A binder for this toxin from Alphaproteobacteria faces a mixed chemical problem: a helical surface crowded with carboxylates lies beside a hydrophobic patch and a strand with exposed backbone. Covering it means displacing water from charged groups while also fitting nonpolar ones.

Target sequence: MPASNLTAYRLTPAAQCDLEDIWLYTAQTWSMAQADRYTDIIEDTFDRLLFMPEMARERPEFDPPVRIHPSSRHLIIYRVEQDQLIILRVLGAGQDWQTILRAADQ

Starting nanobody (VHH): QVQLQESGGGLVQAGGSLRLSCAASGNNVDINYAGWYRQAPGKEREFVAGITGNDGLFYADSVKGRFTISRDNAKNTVYLQMNSLKPEDTAVYYCAVRESGRRGSPVVRLYWGQGTQVTVSS

All structures and binding effects here are computed, and none is measured. Numbering is sequential along each chain rather than by an antibody scheme. Each step makes one or two swaps in the baseline, the best design so far.

## Step 1: F58L and G104F

The binder's Phe58, in CDR2, rests against target Arg48, while Gly104, in CDR3, hydrogen-bonds through its backbone to target Glu43. With both swapped, predicted affinity is higher, and this becomes the baseline. Leu58 adds target Phe51 and Met52, and Phe104 lies across Leu19, Glu20, Trp23, Thr39 and Glu43. Extra nonpolar burial may help, but neither swap can be credited alone.

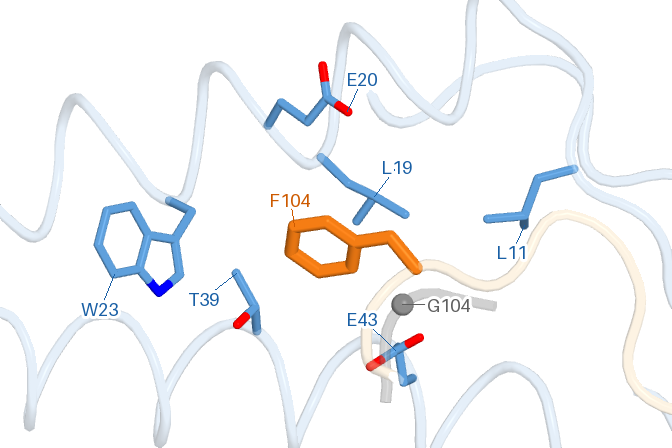
G104F among target Leu11, Leu19, Glu20, Trp23, Thr39 and Glu43, with the old side chain gray, the new one orange and target residues blue. The close-ups each come from a single predicted structure, whose polar contacts are dashed; the discussion ignores those that don't recur across predictions.

## Step 2: S105A

Ser105 in CDR3 only grazes target Leu11, Gln16 and Glu43. The swap is predicted to be tolerated, and the baseline stays. Alanine is similarly peripheral, suggesting that the hydroxyl contributes little.

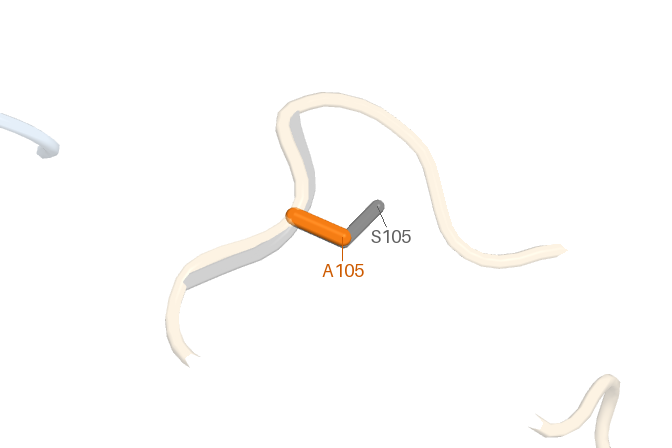
S105A, with no target residue near enough to draw.

## Step 3: T52I

Thr52 in CDR2 hydrogen-bonds to target Asp44 and touches Arg48 and Phe51. Isoleucine is predicted to strengthen binding and is carried forward. It gives up the hydrogen bond and sits against target Asp47, Arg48 and Phe51. A nonpolar side chain probably suits the aromatic ring and the arginine's aliphatic stem better than a hydroxyl does.

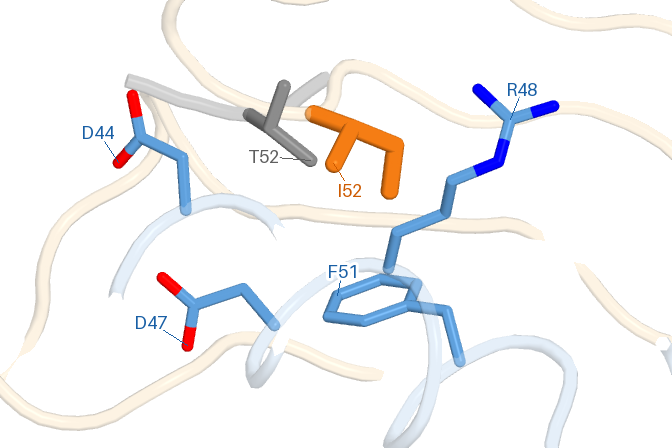
T52I with target Asp44, Asp47, Arg48 and Phe51.

## Step 4: A34S

Ala34 in CDR1 makes only glancing contact with target Phe51. Serine ranks about the same and is not kept. Its contact is equally faint, so the added hydroxyl apparently finds no use.

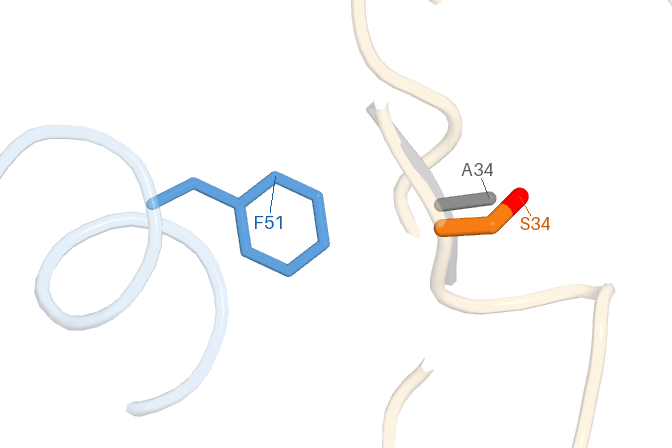
A34S near target Phe51.

## Step 5: L58Y and R98H

Binder Leu58 leans on target Arg48, and Arg98 in CDR3 forms a salt bridge with target Asp47. The pair is predicted to be severely damaging and is dropped. Tyr58 still meets Arg48, while the shorter, mostly neutral His98 offers Asp47 a hydrogen bond in place of the ion pair. Lost charge is a plausible cause, though Tyr58 may share the blame.

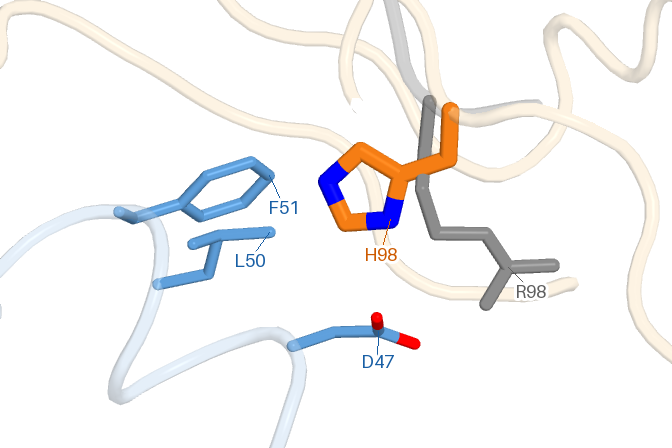
R98H with target Asp47, Leu50 and Phe51.

## Step 6: G35Y and R98I

Gly35 in CDR1 scarcely reaches target Phe51, and binder Arg98 pairs with Asp47. Predicted affinity is much lower with these swaps, so the baseline stands. Tyr35 contacts Phe51, and Ile98 touches target Asp47 and Leu50 without a salt bridge. Covering a carboxylate with hydrocarbon could be costly, as could fitting a ring where glycine was.

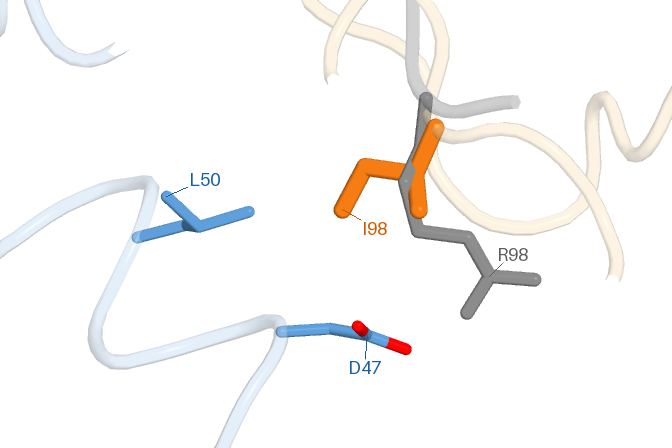
R98I with target Asp47 and Leu50.

## Step 7: R103Y

Arg103 in CDR3 forms salt bridges with target Asp36 and Asp40 and hydrogen-bonds to Thr39. Tyrosine leaves predicted affinity essentially unchanged and is not adopted. It merely brushes target Asp36 and Glu43. The lost ion pairs may be worth little because water competes for them.

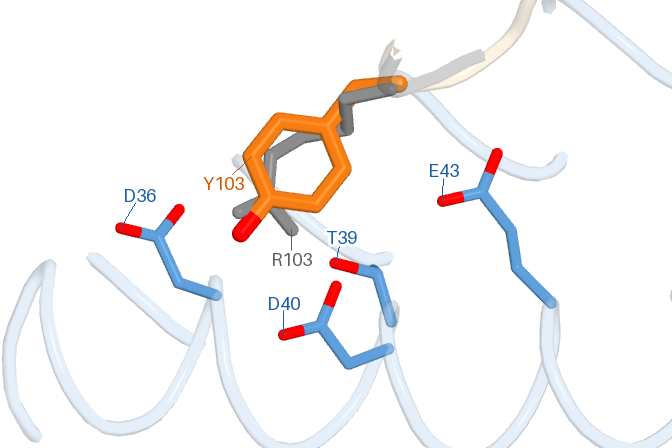
R103Y with target Asp36, Thr39, Asp40 and Glu43.

## Step 8: F104N

Binder Phe104 covers target Leu19, Trp23 and their neighbors, with a backbone hydrogen bond to Glu43. Asparagine is computed to be neutral, and phenylalanine stays. Asn104 keeps the backbone bond but loses the side-chain packing, which cautions against attributing the gain in step 1 to the ring.

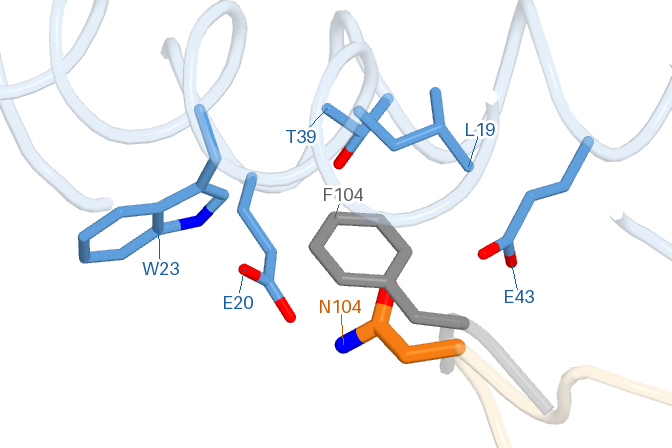
F104N with target Leu19, Glu20, Trp23, Thr39 and Glu43.

## Step 9: V107W

Val107 in CDR3 lies against Arg10 on the target's strand. Tryptophan ranks worse and is discarded. It retains Arg10 and adds target Ala8 and Gln84, so the contacts do not explain the loss. Valine's preference for strand geometry may matter more than extra surface.

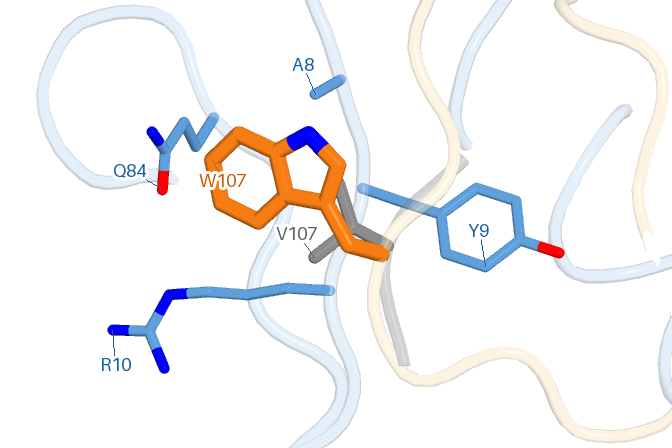
V107W with target Ala8, Tyr9, Arg10 and Gln84.

## Step 10: L110I

Leu110 in CDR3 pairs backbones with target Thr7, and also touches Leu50 and Phe51. The swap is computed to be unfavorable and is set aside. Ile110 keeps Thr7 and Leu50 but misses Phe51, perhaps because branching next to the backbone puts its bulk in the wrong place.

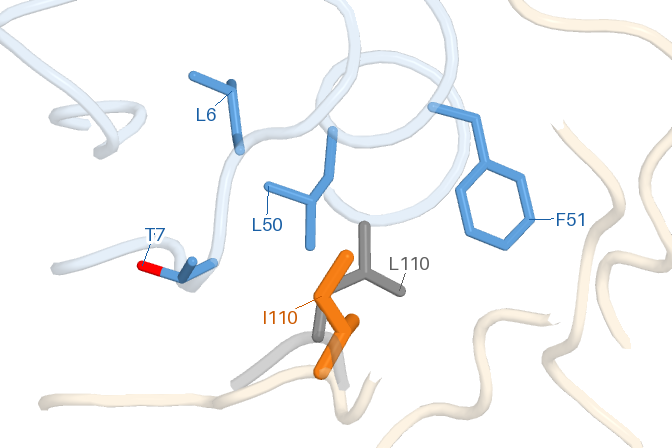
L110I with target Leu6, Thr7, Leu50 and Phe51.

## Step 11: S105A

Binder Ser105, lightly touching target Leu11 and Glu43, is now swapped in the baseline that carries Ile52. The design ranks level with that baseline, which is retained. Alanine makes the same marginal contacts, again implying a dispensable hydroxyl.

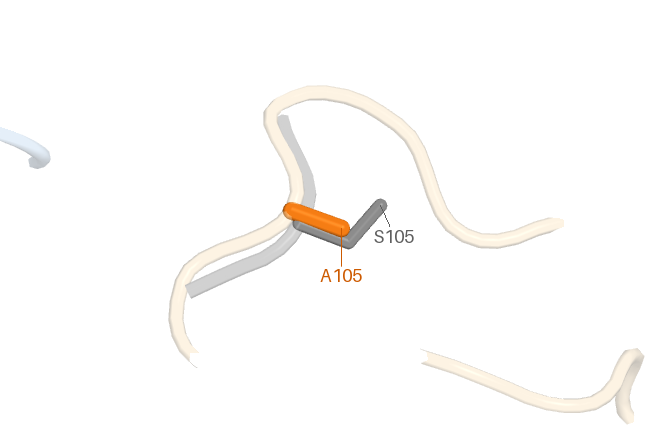
S105A, with no target residue within drawing range.

## Step 12: P106G and L110F

Pro106 in CDR3 shares a backbone hydrogen bond with target Leu11, while binder Leu110 meets Thr7, Leu50 and Phe51. Together the swaps are predicted to be tolerated, without displacing the baseline. Both backbone bonds survive, and Phe110 reaches Leu50 and Phe51. That continuity may explain the result, although opposing effects could cancel.

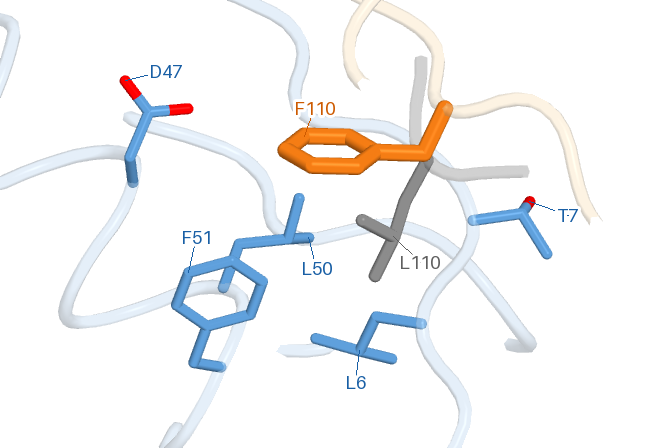
L110F with target Leu6, Thr7, Asp47, Leu50 and Phe51.

## Step 13: L110V

Binder Leu110 spans target Thr7, Leu50 and Phe51. Valine is predicted to weaken binding, so leucine remains. Like isoleucine, it holds Thr7 and Leu50 but falls short of Phe51, supporting the inference that reach and branching matter here.

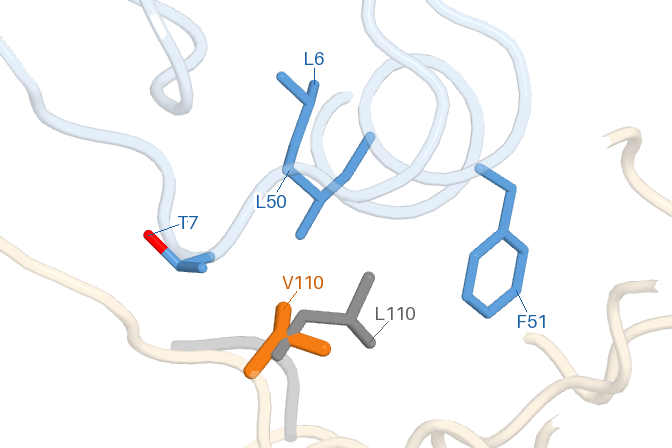
L110V with target Leu6, Thr7, Leu50 and Phe51.

## Step 14: R98Y

Binder Arg98, the salt-bridge partner of target Asp47, is swapped on its own. The design ranks far worse and is dropped. Tyr98 hydrogen-bonds to Asp47 and touches target Leu50 and Phe51, while binder Leu110 loses Phe51. Neutral contacts seem unable to replace the charge, and the ring may also crowd Leu110.

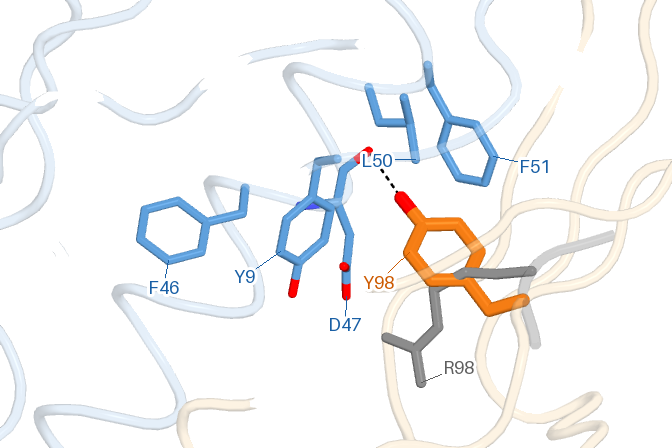
R98Y with target Tyr9, Phe46, Asp47, Leu50 and Phe51.

## Step 15: I52V

Binder Ile52 sits against target Asp47, Arg48 and Phe51. Predicted affinity is about the same with valine, and isoleucine stays. Val52 keeps those partners and adds target Asp44. Since valine is shaped like threonine, nonpolar character rather than size probably explains step 3. Binder Leu110 loses Phe51 here too, so that contact alone cannot decide an outcome.

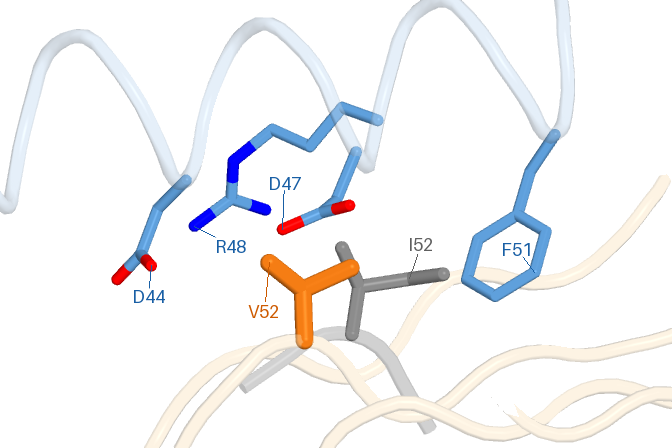
I52V with target Asp44, Asp47, Arg48 and Phe51.

## Step 16: Y33S

Tyr33 in CDR1 hydrogen-bonds to target Asp44 and rests on Asp47. Serine is predicted to be advantageous and enters the baseline. Ser33 hydrogen-bonds to Asp47 and touches target Phe51, while binder Asn32 gains hydrogen bonds to both aspartates. Removing the ring likely lets the loop bring small donors up to the carboxylates.

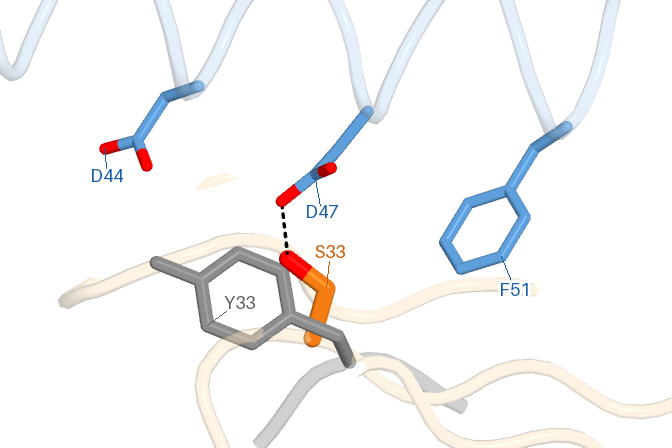
Y33S with target Asp44, Asp47 and Phe51.

## Step 17: R98Y

With Ser33 in place, binder Arg98 still pairs with target Asp47. Tyrosine is computed to be unfavorable, and arginine is retained. Tyr98 touches Asp47 and Leu50 without hydrogen bonding, and binder Leu110 loses target Leu50 and Phe51. The new donors in CDR1 apparently do not make arginine redundant.

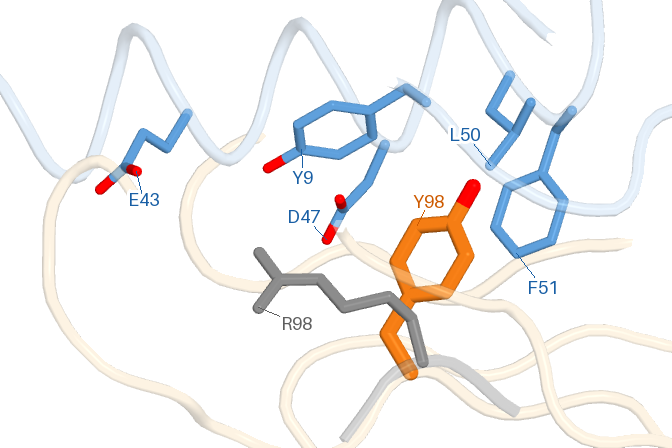
R98Y with target Tyr9, Glu43, Asp47, Leu50 and Phe51.

## Step 18: S33E and A34D

Binder Ser33 hydrogen-bonds to target Asp47 and contacts Phe51, which neighboring Ala34 only skims. The two swaps are predicted to weaken binding greatly and are not kept. Glu33 lands close to target Asp44 and Asp47, binder Asn32 loses its bonds to both, and Asp34 stays peripheral. Charge repulsion is the likely cause, though the swaps are not separated.

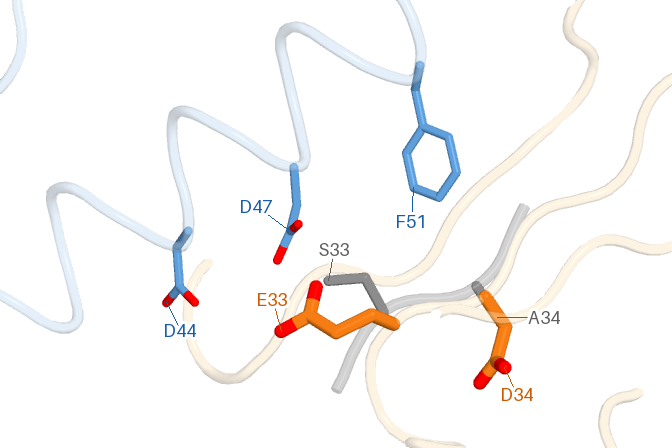
S33E and A34D with target Asp44, Asp47 and Phe51.

## The best design

The baseline from step 16, carrying Y33S, T52I, F58L and G104F, is the best overall. It ranks far better than the start, and its interface is modelled with confidence.

Final sequence: QVQLQESGGGLVQAGGSLRLSCAASGNNVDINSAGWYRQAPGKEREFVAGIIGNDGLLYADSVKGRFTISRDNAKNTVYLQMNSLKPEDTAVYYCAVRESGRRFSPVVRLYWGQGTQVTVSS

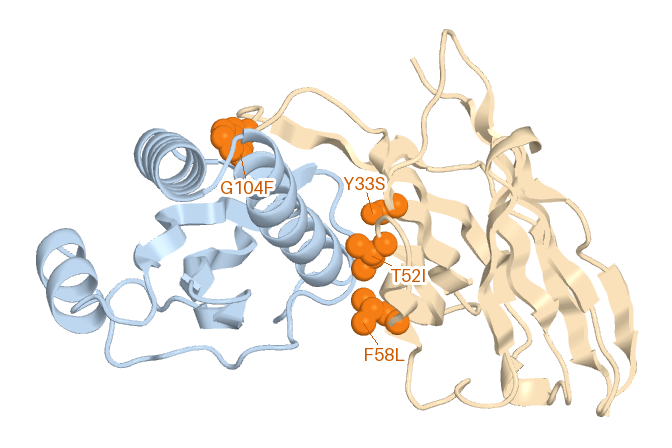
The final complex, with the target pale blue, the binder pale orange and side chains that differ from the start as orange spheres.

## What this target wants

At target Asp44 and Asp47, the predictions favor positive charge and small hydrogen-bond donors: binder Arg98, with Ser33 beside Asn32. Around target Leu50, Phe51 and Met52, they favor nonpolar side chains: isoleucine or valine at binder position 52 and leucine at 110, accompanied by Leu58 and framework Tyr37 and Phe47. Binder residues 106, 108 and 110 pair backbones with target Leu11, Tyr9 and Thr7, an arrangement that persists from start to finish.

Binder positions 103 to 105 look permissive for the swaps tried, despite the many contacts of Arg103 and Phe104. The predictions argue against neutral replacements for Arg98, acidic residues at 33 and 34 together, isoleucine or valine at 110, and tryptophan at 107.